An arginine on one helix of the target, a putative phosphoribosyl transferase from Sphingomonadales, faces acidic, basic and hydrophobic side chains of the starting binder all at once. That binder is a 68-residue minibinder that meets the target with two helices.

Target sequence: MTRPPPETVEVRIEPRGMAAILGIPADAGGLVVFAHGSGSGRLSPRNNHVAAGLREAGLGTLLLDLLTPEEEMDRANVFDIDPLASRLVEAVEWCDSEKQLANLPLGFFGASTGAGAALMAAARIPDRIGAVVSRGGRPDLAGSTALARVEAPTQLIVGGRDTQVIELNRQAARHLRCPHEIVIVPGAGHLFEEPGTLDQVIGHAKRWLRDHLVFGNGSK

Starting binder: SDRRERLEELREVHARTRQRLRRAERRMMRHAGDMSADERRSFRRRLADLFERIDSALMMMEFGLDHQ

The two are predicted to dock like this:
């Protein structure tokens, strides 16, 4: 049994007061902001499992609630990508205002609908976001205009059994002008519950994020 | 149309299920003083998993109906 990942703390992202979980390993090479999907939030077990793996690889992680519980009751809010992207930009601005975070290169990890929000946010602040990773994502929700403006290198991870989502990701990728790849995890469904499949997501995500936040840092 | 009616029914079932889960969460939180910090975190993570699962199921059904 390995030692658990570095300690996390609960914080609030001001001025909106979004609840969040922050974890910064010693000498962190970057910070990854998580955009959760429908029905999810900062406590997502899948996102927290990925986050722990990224922290073990020397990346800070910030998991936040993009919606309040009341807002989540209206399903239209879950698919309204524009406000979600604005809240991710608010989170980035908060990171820039925090002394321990302000100098870290930033990336996004987006799950499902959160990938659409992450890509739209990255399109709005291209100088600040150095990489995007999507897990079982809906990048199509960002729309072709936003996708064409993303500069951050973008990795689209999709489960091999998630065939309709694979097609949505291939179609969305046609609009991306940034460096990008589609990665298929064999045998995985939408939630990556099959043995080892979420660990494969971690492997792909940490490679991409380290390559583009730590070593590549937007210059390559 | 028939597809729209089915989708509305699925959304209603989903909304009711989420409400039941939220009520269960509130009941457990009223007794949170009897739980350790680890137990509270574990309960909240398990509940987050359930919310994530029911939303994923609805999305997959919505997508399947759009492709029929």
């Amino acid at each position: 049994m390995t030692r658990p990942p570095p300690e996390t703390v609960e914080v609030r992202i001001e001025p909106r007061g979004m609840a969040a979980i922050l974890g910064i390993p010693a000498d962190a090479g970057g910070l990854v902001v998580f955009a959760h999907g429908s029905g999810s939030g900062r406590l997502s077990p899948r996102n927290n499992h990925v986050a722990a793996g990224l922290r073990e690889a020397g990346l800070g992680t910030l998991l936040l609630d993009l919606l309040t519980p009341e807002e989540e009751m209206d399903r239209a809010n879950v698919f309204d990508i524009d406000p979600l992207a604005s809240r991710l930009v608010e989170a980035v601005e908060w990171c820039d205002s925090e002394k321990q975070l302000a100098n870290l290169p930033l990336g996004f990890f987006g799950a499902s609908t959160g990938a659409g929000a992450a890509l739209m946010a990255a399109a709005r602040i291209p100088d600040r976001i150095g990489a995007v990773v999507s897990r079982g994502g809906r990048p199509d929700l960002a729309g072709s205009t936003a996708l064409a403006r993303v500069e951050a290198p973008t990795q689209l991870i999709v489960g091999g059994r998630d065939t309709q989502v694979i097609e949505l990701n291939r179609q969305a990728a046609r609009h991306l002008r940034c460096p990008h790849e589609i990665v298929i995890v064999p045998g995985a469904g939408h939630l990556f519950e099959e043995p080892g499949t979420l660990d494969q997501v971690i492997g792909h995500a940490k490679r991409w994020l380290r390559d583009h936040l730590v070593f590549g840092n937007g210059s390559k | 149309s028939d597809r729209r009616e089915r989708l509305e029914e699925l959304r209603e079932v989903h909304a009711r299920t989420r409400q039941r889960l939220r009520r269960a969460e509130r009941r457990m939180m009223r007794h949170a003083g009897d739980m350790s910090a680890d137990e509270r975190r574990s309960f909240r993570r398990r509940l987050a998993d359930l919310f994530e699962r029911i939303d994923s199921a609805l999305m997959m059904m919505e997508f399947g109906l759009d492709h029929q």

The structures and effects on binding described here come from a prediction model, so they are plausible estimates rather than measurements. Every mutation is in the binder, and each mutant is built from and compared with the running best, initially the starting design.

Problem: What does R6Y, early in helix 1, do?

Solution: Predicted binding stays about the same. Neither arginine nor tyrosine makes a lasting contact with the target, and the mutation is not kept.

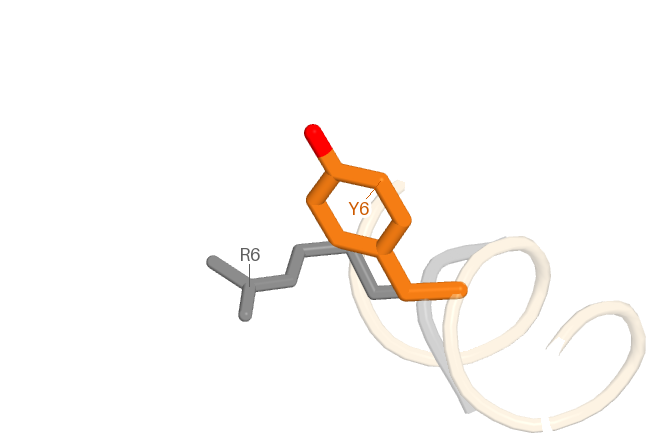
R6Y, with the old side chain gray and the new one orange; target residues, blue in other close-ups, are too distant to appear. Each close-up shows one of several predicted models, with close polar atoms joined by dashes; the description keeps to bonds found in a majority of the models.

Problem: How do M60L, F63V and H67F fare together at the end of helix 2?

Solution: This mutant is a better predicted binder and becomes the running best. Where histidine only grazed target Q164, binder F67 lies against target Q164, E167 and L168. Binder L60 keeps methionine's contact with target H190, while the smaller V63 retains target L168 but gives up Q164. The phenyl ring may cover this partly hydrophobic patch better, although no mutation can be credited alone.

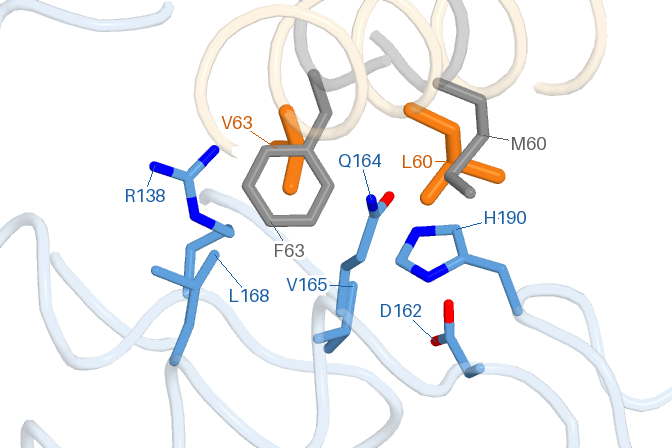
F63V and M60L near target Q164, L168 and H190.

Problem: What follows from A48E in helix 2?

Solution: Little changes in predicted binding, so alanine stays. Glutamate preserves the contact with target L43 and adds hydrogen bonds to the backbone of target G41 and S44. Binder E52, however, loses its own hydrogen bond to S44, which may cancel the gain.

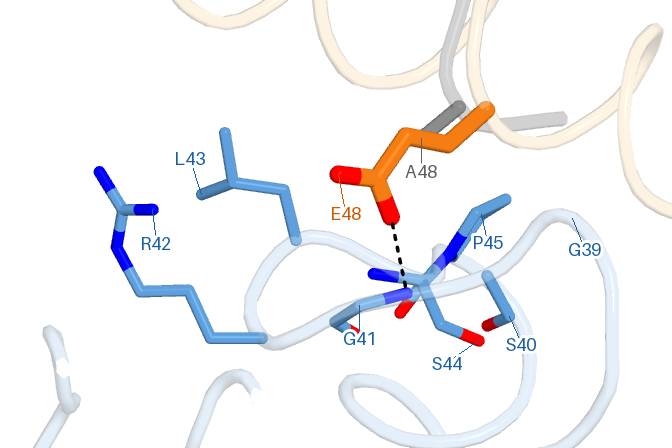
A48E beside target G41, L43 and S44.

Problem: F51K replaces a ring in helix 2 with a positive charge. What is the effect?

Solution: It is predicted to strengthen binding and joins the running best. Lysine rests against target G39, as phenylalanine did, and also forms a salt bridge with target E72. Its long chain and charged tip probably suit a spot beside an acidic helix. Binder Q19 and R22 gain contacts with that helix too.

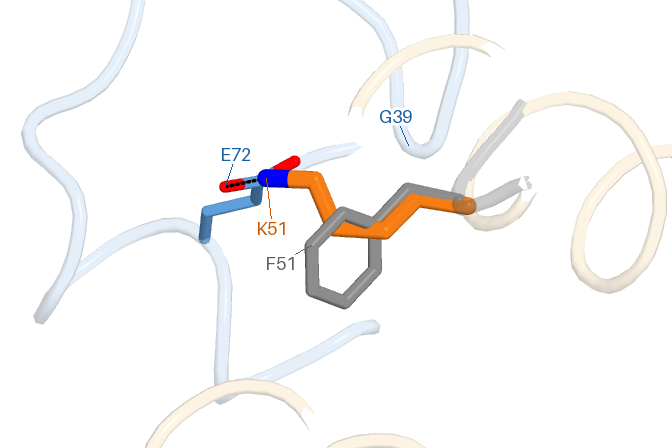
F51K with target G39 and E72.

Problem: How does G64A, late in helix 2, compare?

Solution: The mutant is an equivalent predicted binder and is set aside. Alanine generally favors helices more than glycine does, but either residue only brushes target Q164.

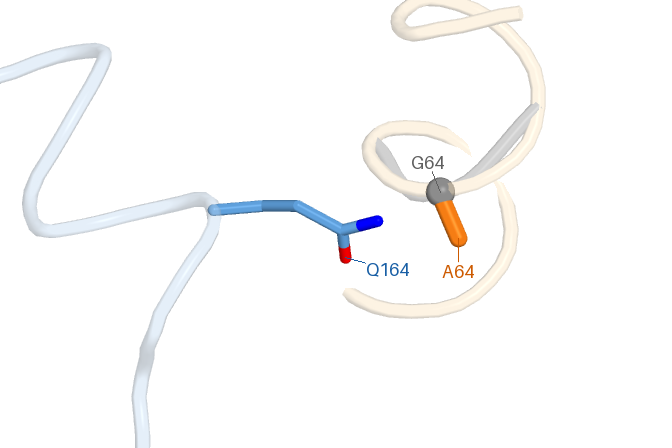
G64A near target Q164.

Problem: What does R6Y do in the present running best?

Solution: Again, predicted binding hardly moves. This helix 1 position still has no stable partner on the target, and arginine remains.

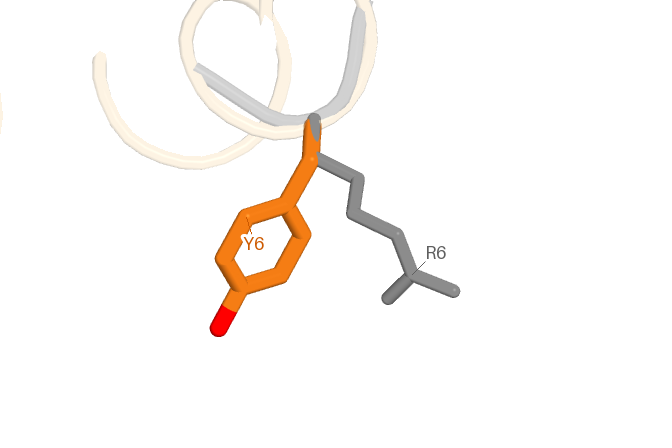
R6Y, with no target residue near enough to draw.

Problem: What happens with E5R in helix 1 plus M59L and E62R in helix 2?

Solution: The combination is predicted to weaken binding greatly. Binder position 5 stays clear of the target, and L59 keeps methionine's contacts with target F79, R138 and H190. E62R, though, removes a salt bridge to target R75, and binder K51 loses its bridge to target E72. The charge reversal at 62 is a likely cause, but it is not tested alone.

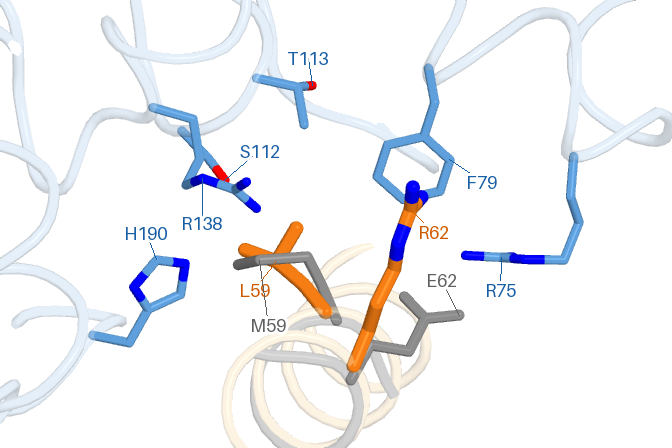
M59L and E62R among target R75, F79, R138 and H190.

Problem: Does R41H in helix 2 alter binding?

Solution: No appreciable change is predicted, and it is not carried forward. Arginine has no persistent contact here, and histidine only just reaches target L43.

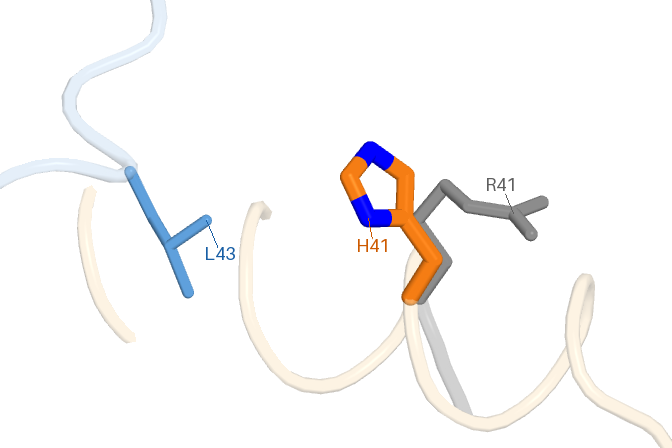
R41H near target L43.

Problem: How does helix 2 respond to D49E, L60Y and E62R together?

Solution: The result is a far poorer predicted binder. In the running best, D49 and E62 form salt bridges with target R46 and R75, respectively, and L60 touches target H190. The mutant cannot be placed reliably on the target, so its contacts offer no explanation. It shares E62R with the earlier poor combination, which is suggestive but not proof.

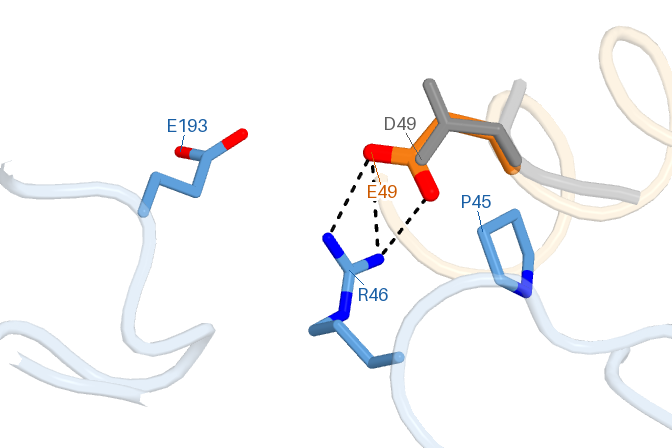
D49E with target P45, R46 and E193.

Problem: D55Q puts a longer, neutral side chain midway along helix 2. What results?

Solution: The mutation is predicted to weaken binding. Aspartate forms hydrogen bonds with target S38 and the backbone of G39. Glutamine touches both residues but makes neither bond, and the salt bridges from binder K51 to target E72 and binder E52 to target R135 disappear. A short carboxylate seems to fit this loop better.

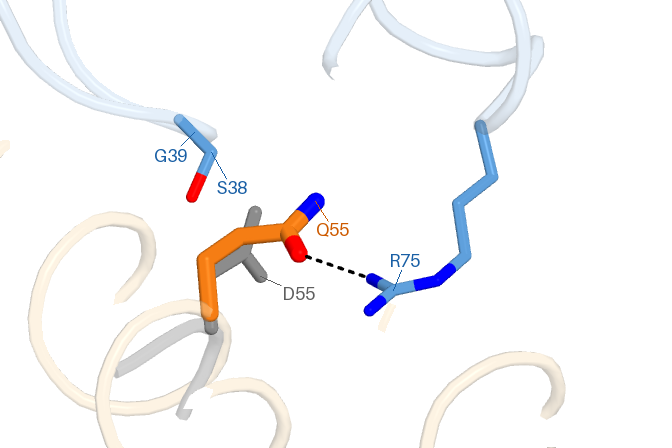
D55Q with target S38, G39 and R75.

Problem: What comes of Q19M in helix 1?

Solution: Predicted binding is essentially unchanged, so glutamine stays. It sits against target M73, whereas methionine only skims that residue, suggesting that the contact contributes little.

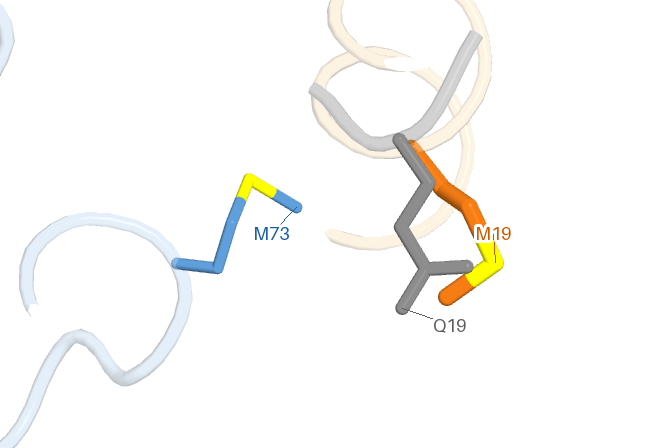
Q19M beside target M73.

Problem: Where do L58Y, M59E and G64S, all in helix 2, leave the design?

Solution: They leave predicted binding about level and are not kept. Binder E59 trades methionine's nonpolar contact with target F79 for hydrogen bonds to target S112 and H190 and a salt bridge with R138. Meanwhile, binder Y58 loses leucine's contact with target R75, binder K51 loses its salt bridge, and position 64 remains marginal. The gains and losses may offset each other.

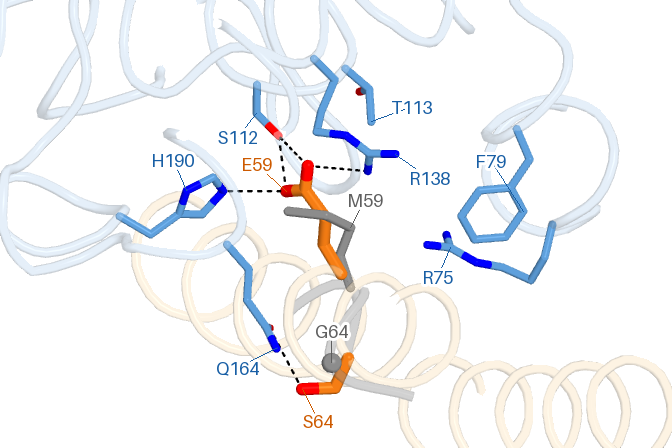
M59E and G64S with target S112, R138, Q164 and H190.

Problem: D55Y brings an aromatic ring to the middle of helix 2. How does it do?

Solution: This mutant is a poorer predicted binder. Tyrosine lies against target S38 and G39 without aspartate's hydrogen bonds, and binder R18 loses its salt bridge to target E72. As with glutamine, merely touching the loop appears to be no substitute for bonding to it.

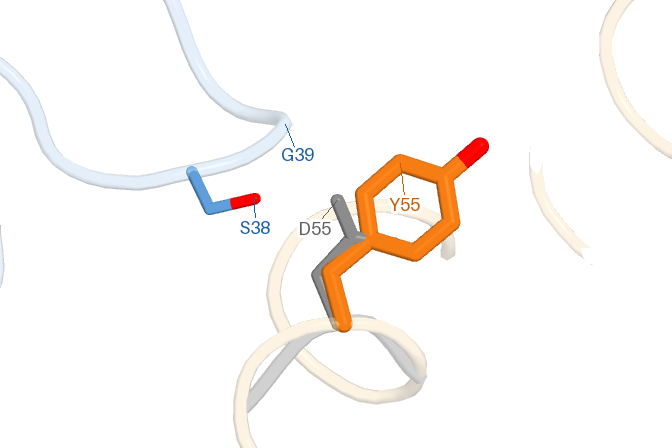
D55Y beside target S38 and G39.

Problem: What is the effect of H14E in helix 1?

Solution: It is predicted to weaken binding sharply. Histidine makes only glancing contact with target R75 and glutamate holds no contact, so the local picture does not explain so large an effect. Elsewhere, binder R18, Q19 and K51 lose contacts with target E72, M73 and G39, respectively, perhaps because the binder shifts.

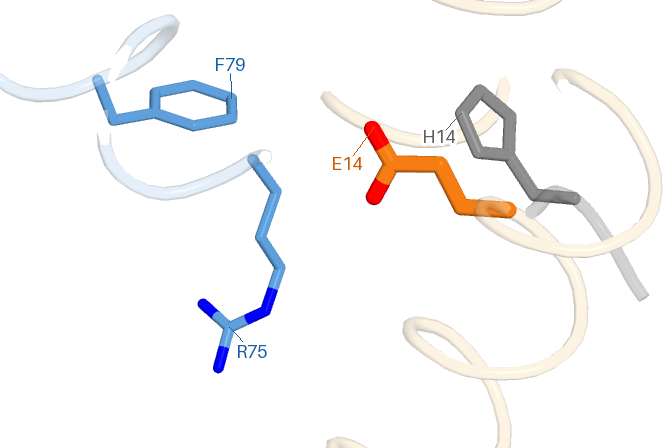
H14E near target R75 and F79.

Problem: How do K51E, R53Y and M59Y in helix 2 perform?

Solution: Together they make a much poorer predicted binder. Binder positions 51 and 53 lose their salt bridges to target E72 and E193, although Y53 leans on target L191 and E193. Binder Y59 keeps target H190 but loses F79 and R138. An acid near target E72 is plausibly repelled, but any of the mutations could contribute.

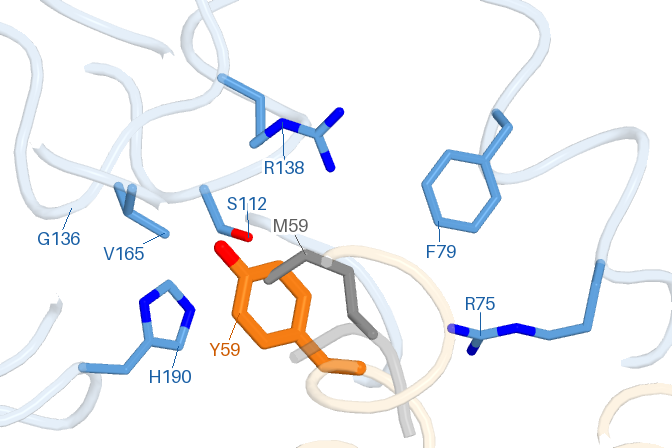
M59Y among target F79, R138 and H190.

Problem: S56A removes a hydroxyl from helix 2. What follows?

Solution: Binding is predicted to be much the same, and serine is retained. Serine lightly touches target H190 and L191, while alanine settles against L191 with no evident benefit.

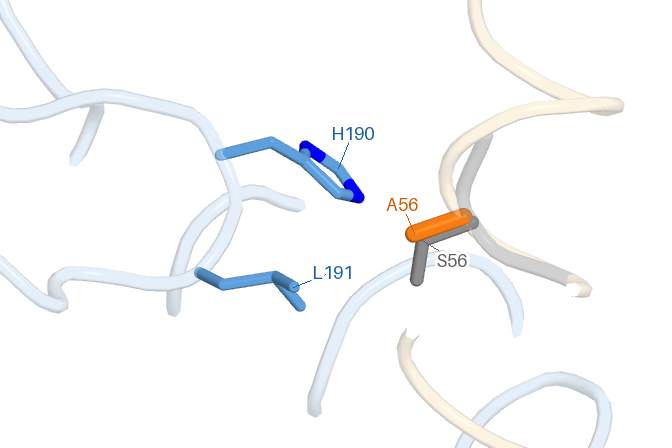
S56A with target H190 and L191.

Problem: What do M59L, E62M and G64A do together in helix 2?

Solution: They are predicted to weaken binding substantially. Binder M62 touches target F79 instead of pairing with R75, and binder L59 leaves target R138 and H190, contacting V78 and F79. G64A was neutral alone, so suspicion falls on the other two. Every mutant that replaces binder E62 fares far worse, though each carries other mutations.

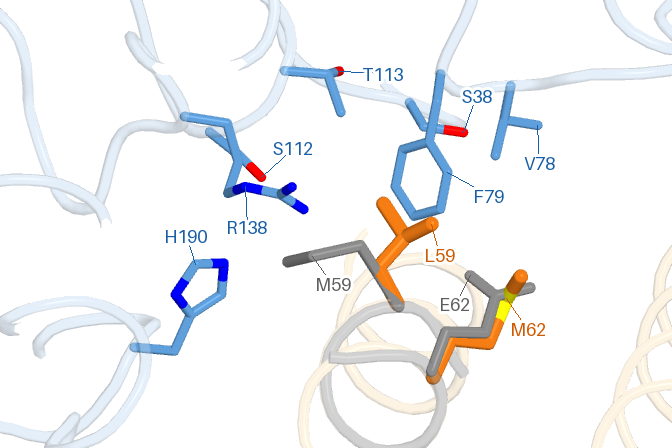
M59L and E62M near target V78, F79, R138 and H190.

The overall best design carries F51K, M60L, F63V and H67F. It is a far better predicted binder than the start, and its interface is modelled with confidence.

Final binder: SDRRERLEELREVHARTRQRLRRAERRMMRHAGDMSADERRSFRRRLADLKERIDSALMLMEVGLDFQ

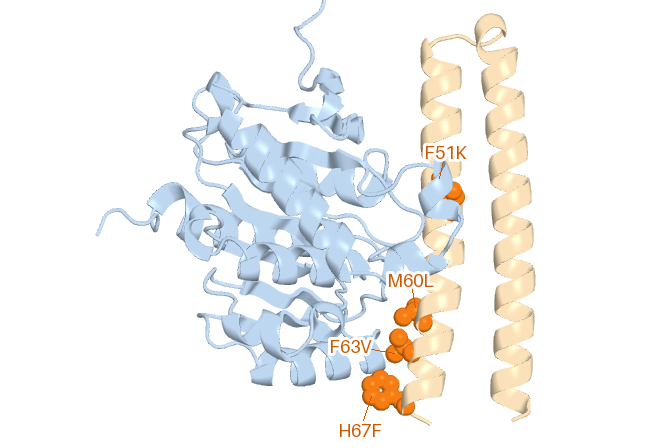
The final complex, with the target pale blue, the binder pale orange and the mutated side chains as orange spheres.

Against this target, the predictions favor a helix 2 with matched charges and a hydrophobic end. Binder position 55 prefers aspartate, which bonds to the target's S38–G39 loop, and position 51 prefers lysine, facing target E72. Acids at binder 49 and 52 pair with target R46, and one at 62 pairs with target R75. Binder L60, V63 and F67, favored as a group, cover target H190 and the patch around L168. In helix 1, arginines at 18, 22 and 26 meet target E70 and E72.

The predictions argue against glutamine or tyrosine at binder 55 and glutamate at 14. On the less direct evidence of combined mutations, they also discourage replacing binder E62, reversing the charge at 51, or putting leucine or tyrosine at 59.